Designing a nanobody against acylphosphatase

An asparagine on a helix of the target, an acylphosphatase from Schizophora flies, is the landmark of this site: the starting nanobody reaches it from both CDR1 and CDR2.

Target sequence: MSTILHCDFEVFGIVQGVSFRMFTEKQANKLGVRGWCMNTRDDTVKGEIQGPPEAFNQMKIWLEKTGSPTSRIDKAIFGQIKEIESFTFDNFSIRY

Starting nanobody: EVQVVESGGGLVQPGGSLRLSCAASGFTSSIRVSVMAWYRQAPGNQHERVAIILSDGTALYRDSVKGRFTISRDNAKNTGYLQMNSLKSEDTAVYYCATVLVRTRGYKSQKSYWGQGTQVTVSS

In silico complex, binder last:
Amino acid sequence: MSTILHCDFEVFGIVQGVSFRMFTEKQANKLGVRGWCMNTRDDTVKGEIQGPPEAFNQMKIWLEKTGSPTSRIDKAIFGQIKEIESFTFDNFSIRY
Amino acid sequence: EVQVVESGGGLVQPGGSLRLSCAASGFTSSIRVSVMAWYRQAPGNQHERVAIILSDGTALYRDSVKGRFTISRDNAKNTGYLQMNSLKSEDTAVYYCATVLVRTRGYKSQKSYWGQGTQVTVSS
């Protein structure tokens, strides 16, 4: 299967000062998910994720339910999920 | 032994409806159904993805079937469904269910299984 899924995301809760972006990058690399994440001025974490269907599915669950060890996820919002022909990112990166 | 079985195909007139089922079985309670998808193949063509449903019920569709087809799942029965409405002759194909099974423990254990296919023929 050569399908790649893509969406934007934003995670709300206690996600600042808890290494959330670092653990997001670690999880993405483990799953083969590409994209980026960054802290926002509203104390949320936002980004984009891309991956094959199961990798995408697992990453979405992680952003909704797990997060970094000391984080508290109140909710995760995902934009429109769409299929793309190929990755448009080379890796998963942290933006500042 | 893991089995994935499609059913519900048949011959139908244009504008008609069919409901396909995809039942996954033959695994222990330490394994669960994760992503499910429907593919189809007409003679002389490559397989094309029709719909995908994620473990939380999020669904995606090929543009040509959006609004006519609905994918759904019943996790208690390890079964997925494809409701096909407003069928067109272009929908004629063998439809395959693809299912990813994962262990409830350990994120790396996963395997994809395909059914044998069920024929859908839309003919006036």

Numbering is sequential along each chain and follows no antibody scheme. The asparagine is target N57, and every mutation is in the binder. All structures, gains, losses and neutral effects are computational estimates, not measurements.

Trial 1. V35I+K108G+Q110Y spans CDR1 and CDR3. V35 rests on target P53, E54 and N57, Q110 touches E54, and K108 has no steady partner. For predicted binding, the combination is beneficial, and it becomes the current lead. I35 and Y110 keep the old contacts, the G108 backbone hydrogen-bonds to target Q58, and binder I52 now meets P53. Fuller packing and a more flexible loop may both contribute.

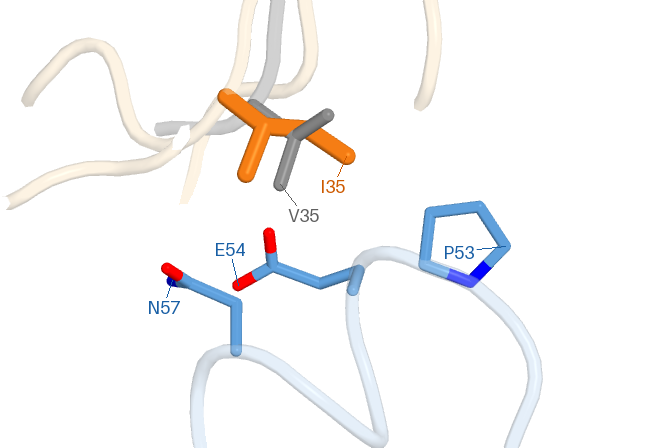
V35I beside target P53, E54 and N57, with the old side chain gray, the new one orange and target residues blue. Dashes in these pictures mark polar contacts in a single prediction; only those that persist from model to model count as bonds in the text.

Trial 2. In L54Q+T58F+Y110H, CDR2 residue L54 starts against target F56, T58 grazes I81, and Y110 lies on E54. Predicted binding worsens sharply. The variant cannot be placed reliably on the target, so lost nonpolar packing is only a possible cause.

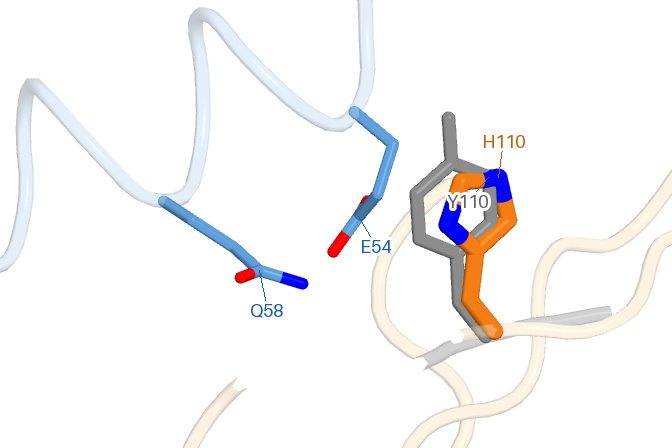
Y110H overlaid on the earlier pose, near target E54 and Q58.

Trial 3. I52P+T58R alters CDR2, where I52 contacts target P53 and T58 brushes I81. The variant's affinity is estimated to be far lower than that of the current lead. No dependable complex emerges. Proline may distort the backbone, or arginine may suit the nonpolar I81 poorly.

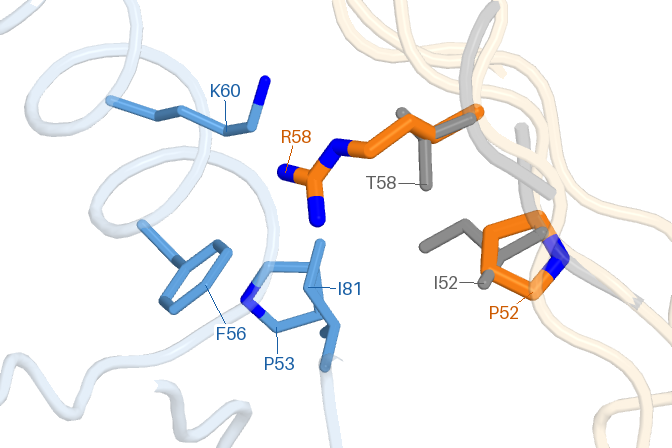
I52P+T58R overlaid on the earlier pose, with target P53, F56, K60 and I81.

Trial 4. L54Q+L60I replaces two CDR2 leucines, L54 on target F56 and L60 on target L5 and I81. The short version: likely much worse binding. The binding geometry is uncertain. L54Q also appears in trial 2, which suggests that a polar amide fits badly here, although it is never tested alone.

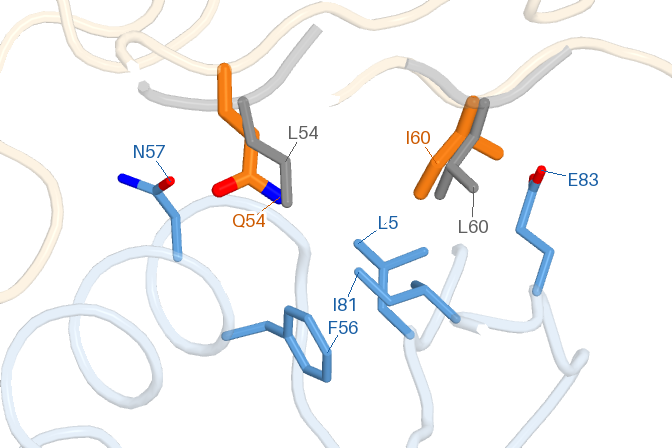
L54Q+L60I overlaid on the earlier pose, with target L5, F56, N57 and I81.

Trial 5. S55D+G108S changes CDR2 residue S55, which hydrogen-bonds to target N57 through side chain and backbone, and G108, whose backbone bonds to Q58. Next to the current lead, the variant is predicted to bind far worse. There are no reliable contacts to read, but CDR3 may need glycine's small size or flexibility at 108.

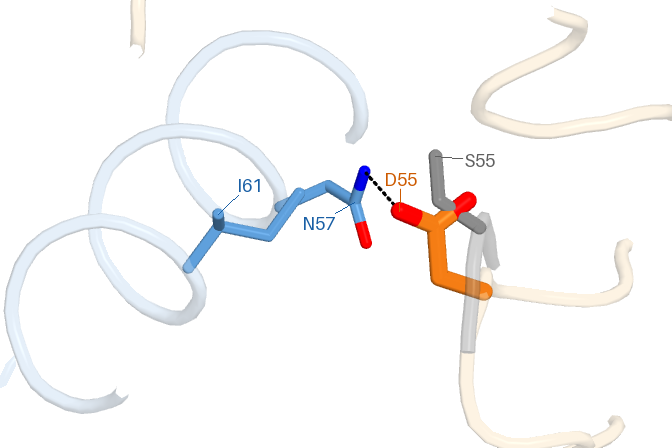
S55D beside target N57 and I61.

Trial 6. S34E+L60D puts acids at CDR1 residue S34, which hydrogen-bonds to target E54 and N57, and at L60, which covers L5 and I81. The result is modelled as a much looser binder than the current lead, with no settled placement. Glutamate could repel E54, and aspartate is a poor match for a hydrophobic patch.

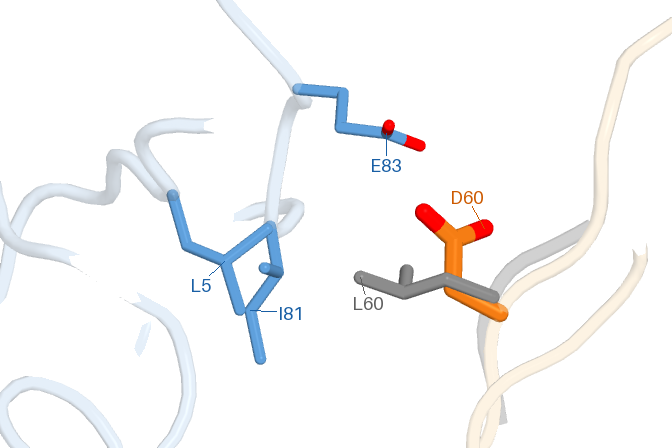
L60D overlaid on the earlier pose, with target L5, I81 and E83.

Trial 7. S34H alone replaces the serine bonded to target E54 and N57. As far as predicted binding goes, it is strongly detrimental. No trustworthy structure results. The likely problem is size, since a ring may not fit where a hydroxyl sits close against the helix.

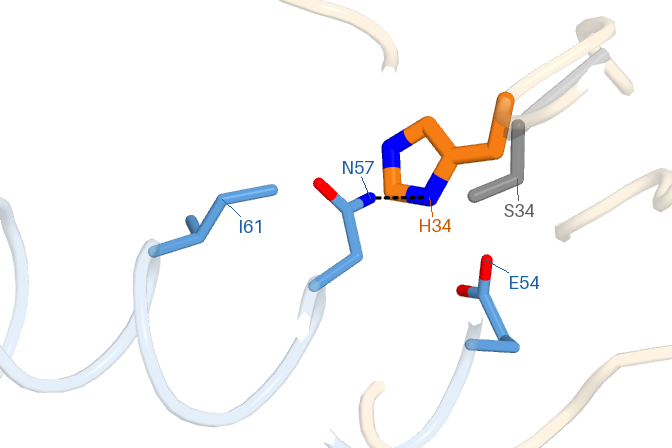
S34H beside target E54, N57 and I61.

Trial 8. S55D+L60F revisits the serine bonded to target N57 and the leucine on L5 and I81. Computed binding improves, and this becomes the current lead. F60 extends its packing to target E83, while D55 keeps a hydrogen bond to N57 despite the like charge of nearby E64. Binder L54 gains contact with target L5, and binder V102 with Q58, although framework R49 loses its salt bridge to E83. The broader ring may outweigh that loss. Since D55 is tolerated here, suspicion in trial 5 falls on G108S.

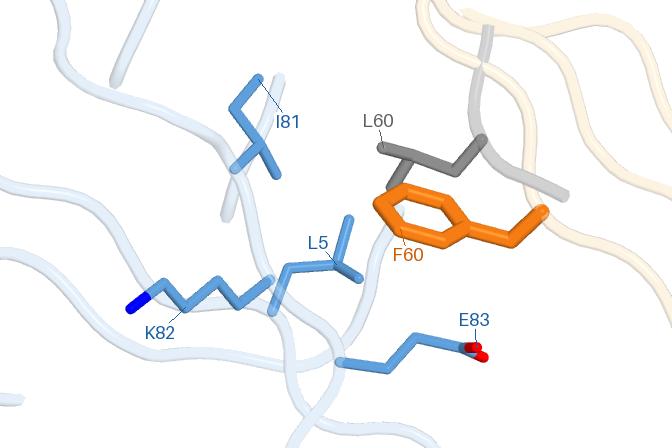
L60F with target L5, I81, K82 and E83.

Trial 9. F60L+Y110W changes F60, on target L5, I81 and E83, and Y110, which lies along E54, A55 and Q58 and has a backbone hydrogen bond to Q58. Affinity is estimated to be lower than that of the current lead. L60 gives up E83 and W110 loses the hydrogen bond, while binder R49 regains its salt bridge. This fits a preference for phenylalanine at 60, but tryptophan may share the blame.

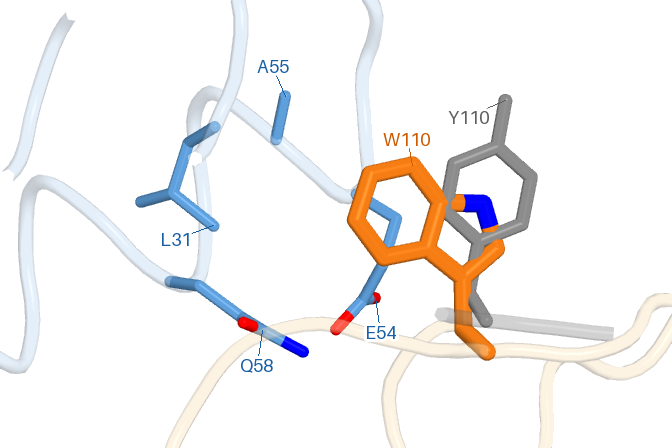
Y110W near target E54, A55 and Q58, with the old binder overlaid on the new pose.

Trial 10. R103S+R105D removes two CDR3 arginines. R103 skims target I61, while R105 leans on K65 and hydrogen-bonds to its backbone. In short, expect much worse binding. The model finds no convincing arrangement, and a short aspartate plausibly cannot reproduce the long arginine's reach to that backbone.

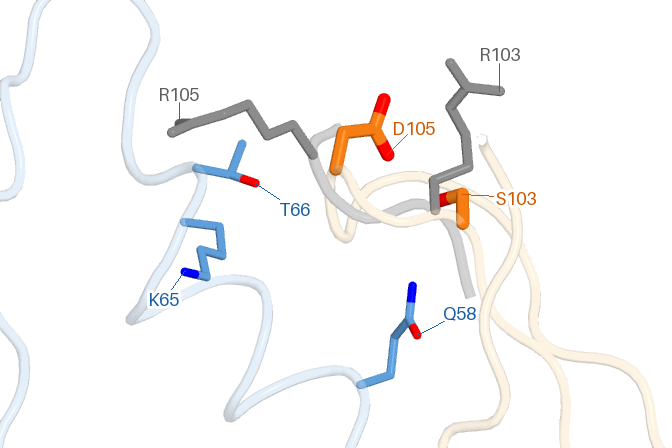
R103S+R105D with target Q58, K65 and T66.

Trial 11. S112K changes a CDR3 serine with no lasting target contact. Next to the current lead, the variant is predicted to bind better, and it is carried forward. K112 forms a salt bridge with target E54, the probable source of the gain. Elsewhere, binder R32 settles against target I61, and binder Y110 leaves A55.

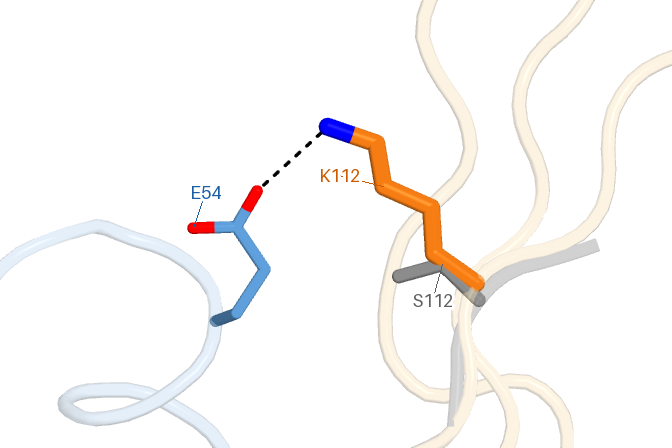
S112K beside target E54.

Trial 12. S34L+G108N enlarges S34, hydrogen-bonded to target N57, and G108, bonded through its backbone to Q58. The resulting binder is computed to be far looser than the current lead. Its position on the target is unresolved. Either mutation could crowd the helix, consistent with trials 5 to 7.

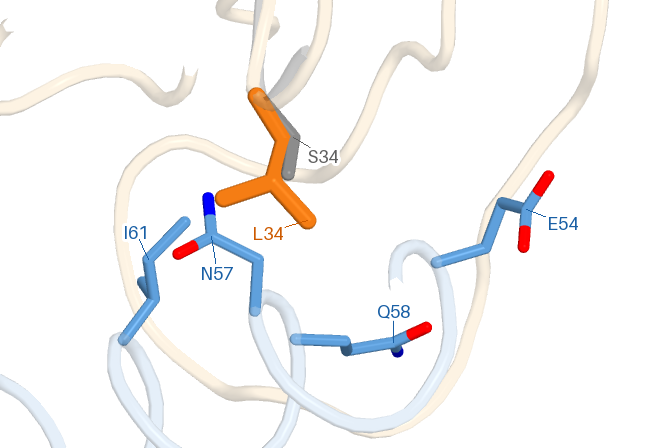
S34L overlaid on the earlier pose, with target E54, N57, Q58 and I61.

Trial 13. R32M+T58S alters CDR1 residue R32, against target I61, and T58, which now rests on I81. For predicted binding the pair is beneficial, and it becomes the current lead. M32 keeps the I61 contact, binder D55 joins it there, and S58 only brushes I81. Methionine may suit this nonpolar spot better than a positive charge near target K65, but neither mutation is isolated.

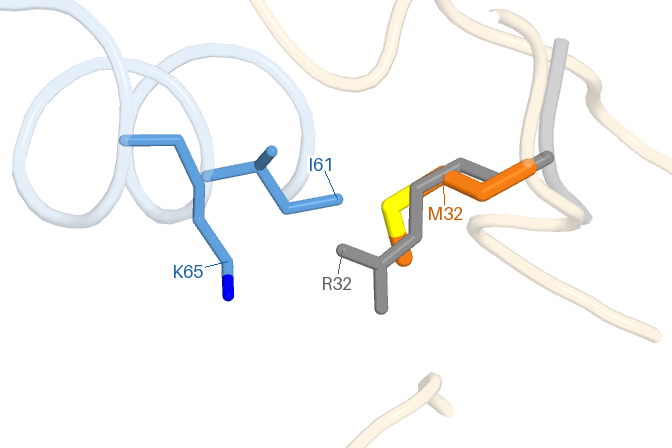
R32M beside target I61 and K65.

Trial 14. V102T+Y107N changes CDR3, where V102 touches target Q58, and Y107 lies on W62 and T66 and hydrogen-bonds to the G67 backbone. Modelled binding worsens. T102 adds a hydrogen bond to Q58, and N107 trades the tyrosine's contacts for backbone hydrogen bonds to target Q27 and K30. The new polar contacts apparently do not repay the lost aromatic packing.

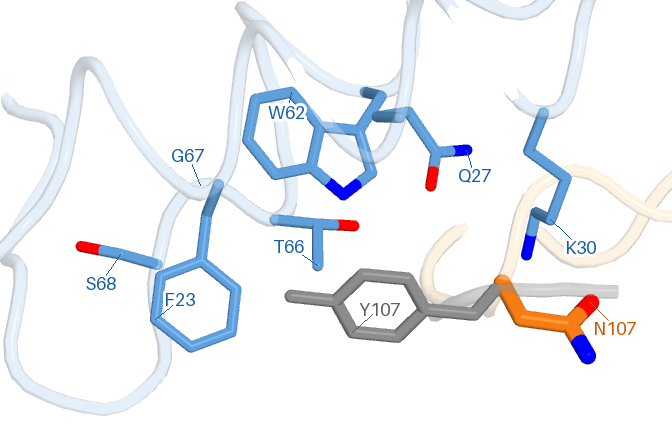
Y107N with target Q27, K30, W62, T66 and G67.

Trial 15. L54Y+Y107Q replaces L54, now on target L5 and N57, and the same tyrosine on W62, T66 and G67. Estimated affinity is far below that of the current lead. The nanobody adopts a different pose, with Y54 against target M22, E25, K26 and N29, and Q107 without a steady partner. Extra bulk at 54 and the missing ring at 107 may together undo the original fit.

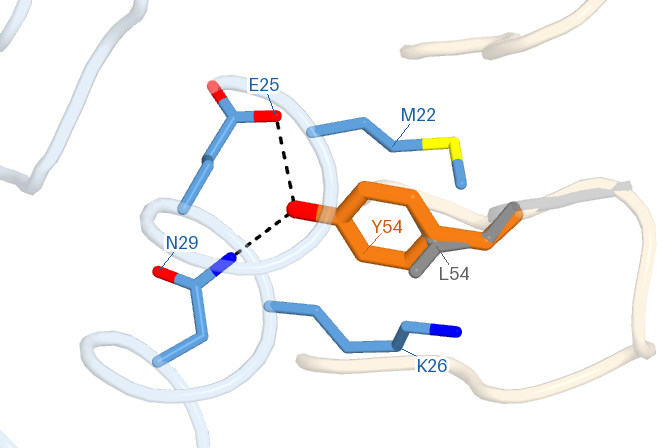
L54Y near target M22, E25, K26 and N29, with the old binder overlaid on the new pose.

Trial 16. R103S alone shortens the arginine that skims target I61. The short version: likely no change in binding, and the current lead stays. S103 is just as marginal a contact, and nearby CDR3 contacts rearrange. This points to R105D as the likelier cause of the loss in trial 10.

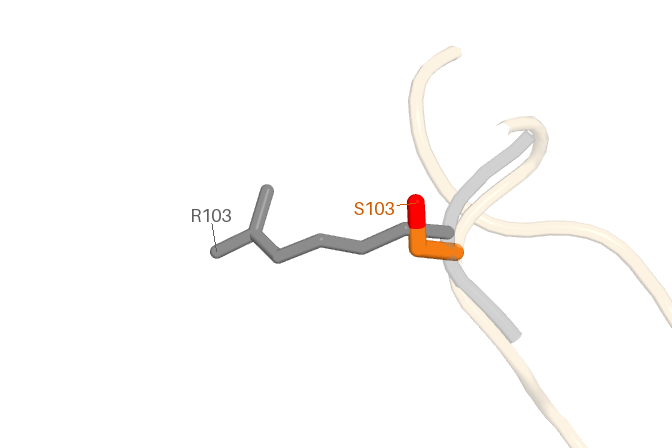
R103S, with no target residue close enough to be drawn.

The best design comes from trial 13 and carries R32M+V35I+S55D+T58S+L60F+K108G+Q110Y+S112K. It is predicted to bind far better than the start, through a confidently modelled interface.

Final nanobody: EVQVVESGGGLVQPGGSLRLSCAASGFTSSIMVSIMAWYRQAPGNQHERVAIILDDGSAFYRDSVKGRFTISRDNAKNTGYLQMNSLKSEDTAVYYCATVLVRTRGYGSYKKYWGQGTQVTVSS

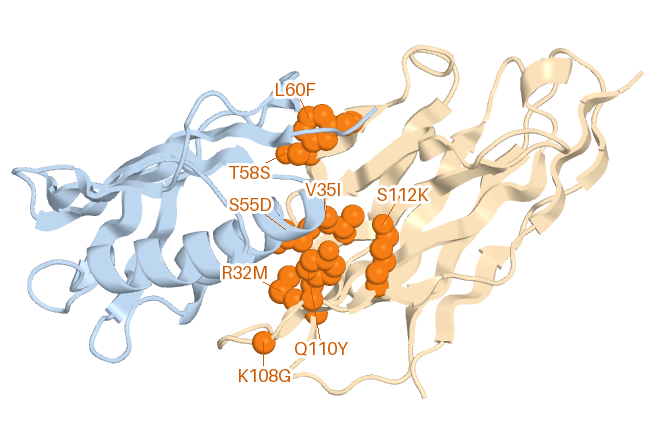
The final complex, with the target pale blue, the binder pale orange and side chains that differ from the start as orange spheres.

What does this target want? The predictions favor small polar binder residues, S34 and D55, hydrogen-bonded to target N57. Around them they favor nonpolar side chains: M32 on target I61, I35 and I52 on P53, L54 on L5, and F60 across L5 and I81. At the charged edges, binder K112 pairs with target E54, and binder D56 with K60. In CDR3 they favor glycine at 108 beside target Q58, arginine at 105 reaching K65, and tyrosines at 107 and 110 lying on W62 and E54, respectively.

They disfavor larger side chains at 34 or 108, proline at 52, polar or bulky replacements at 54, acids at 60 or 105, and loss of the ring at 107. Only the preferences at 34 and 112, and the tolerance at 103, rest on single mutations; the others are inferred from combinations and modelled contacts.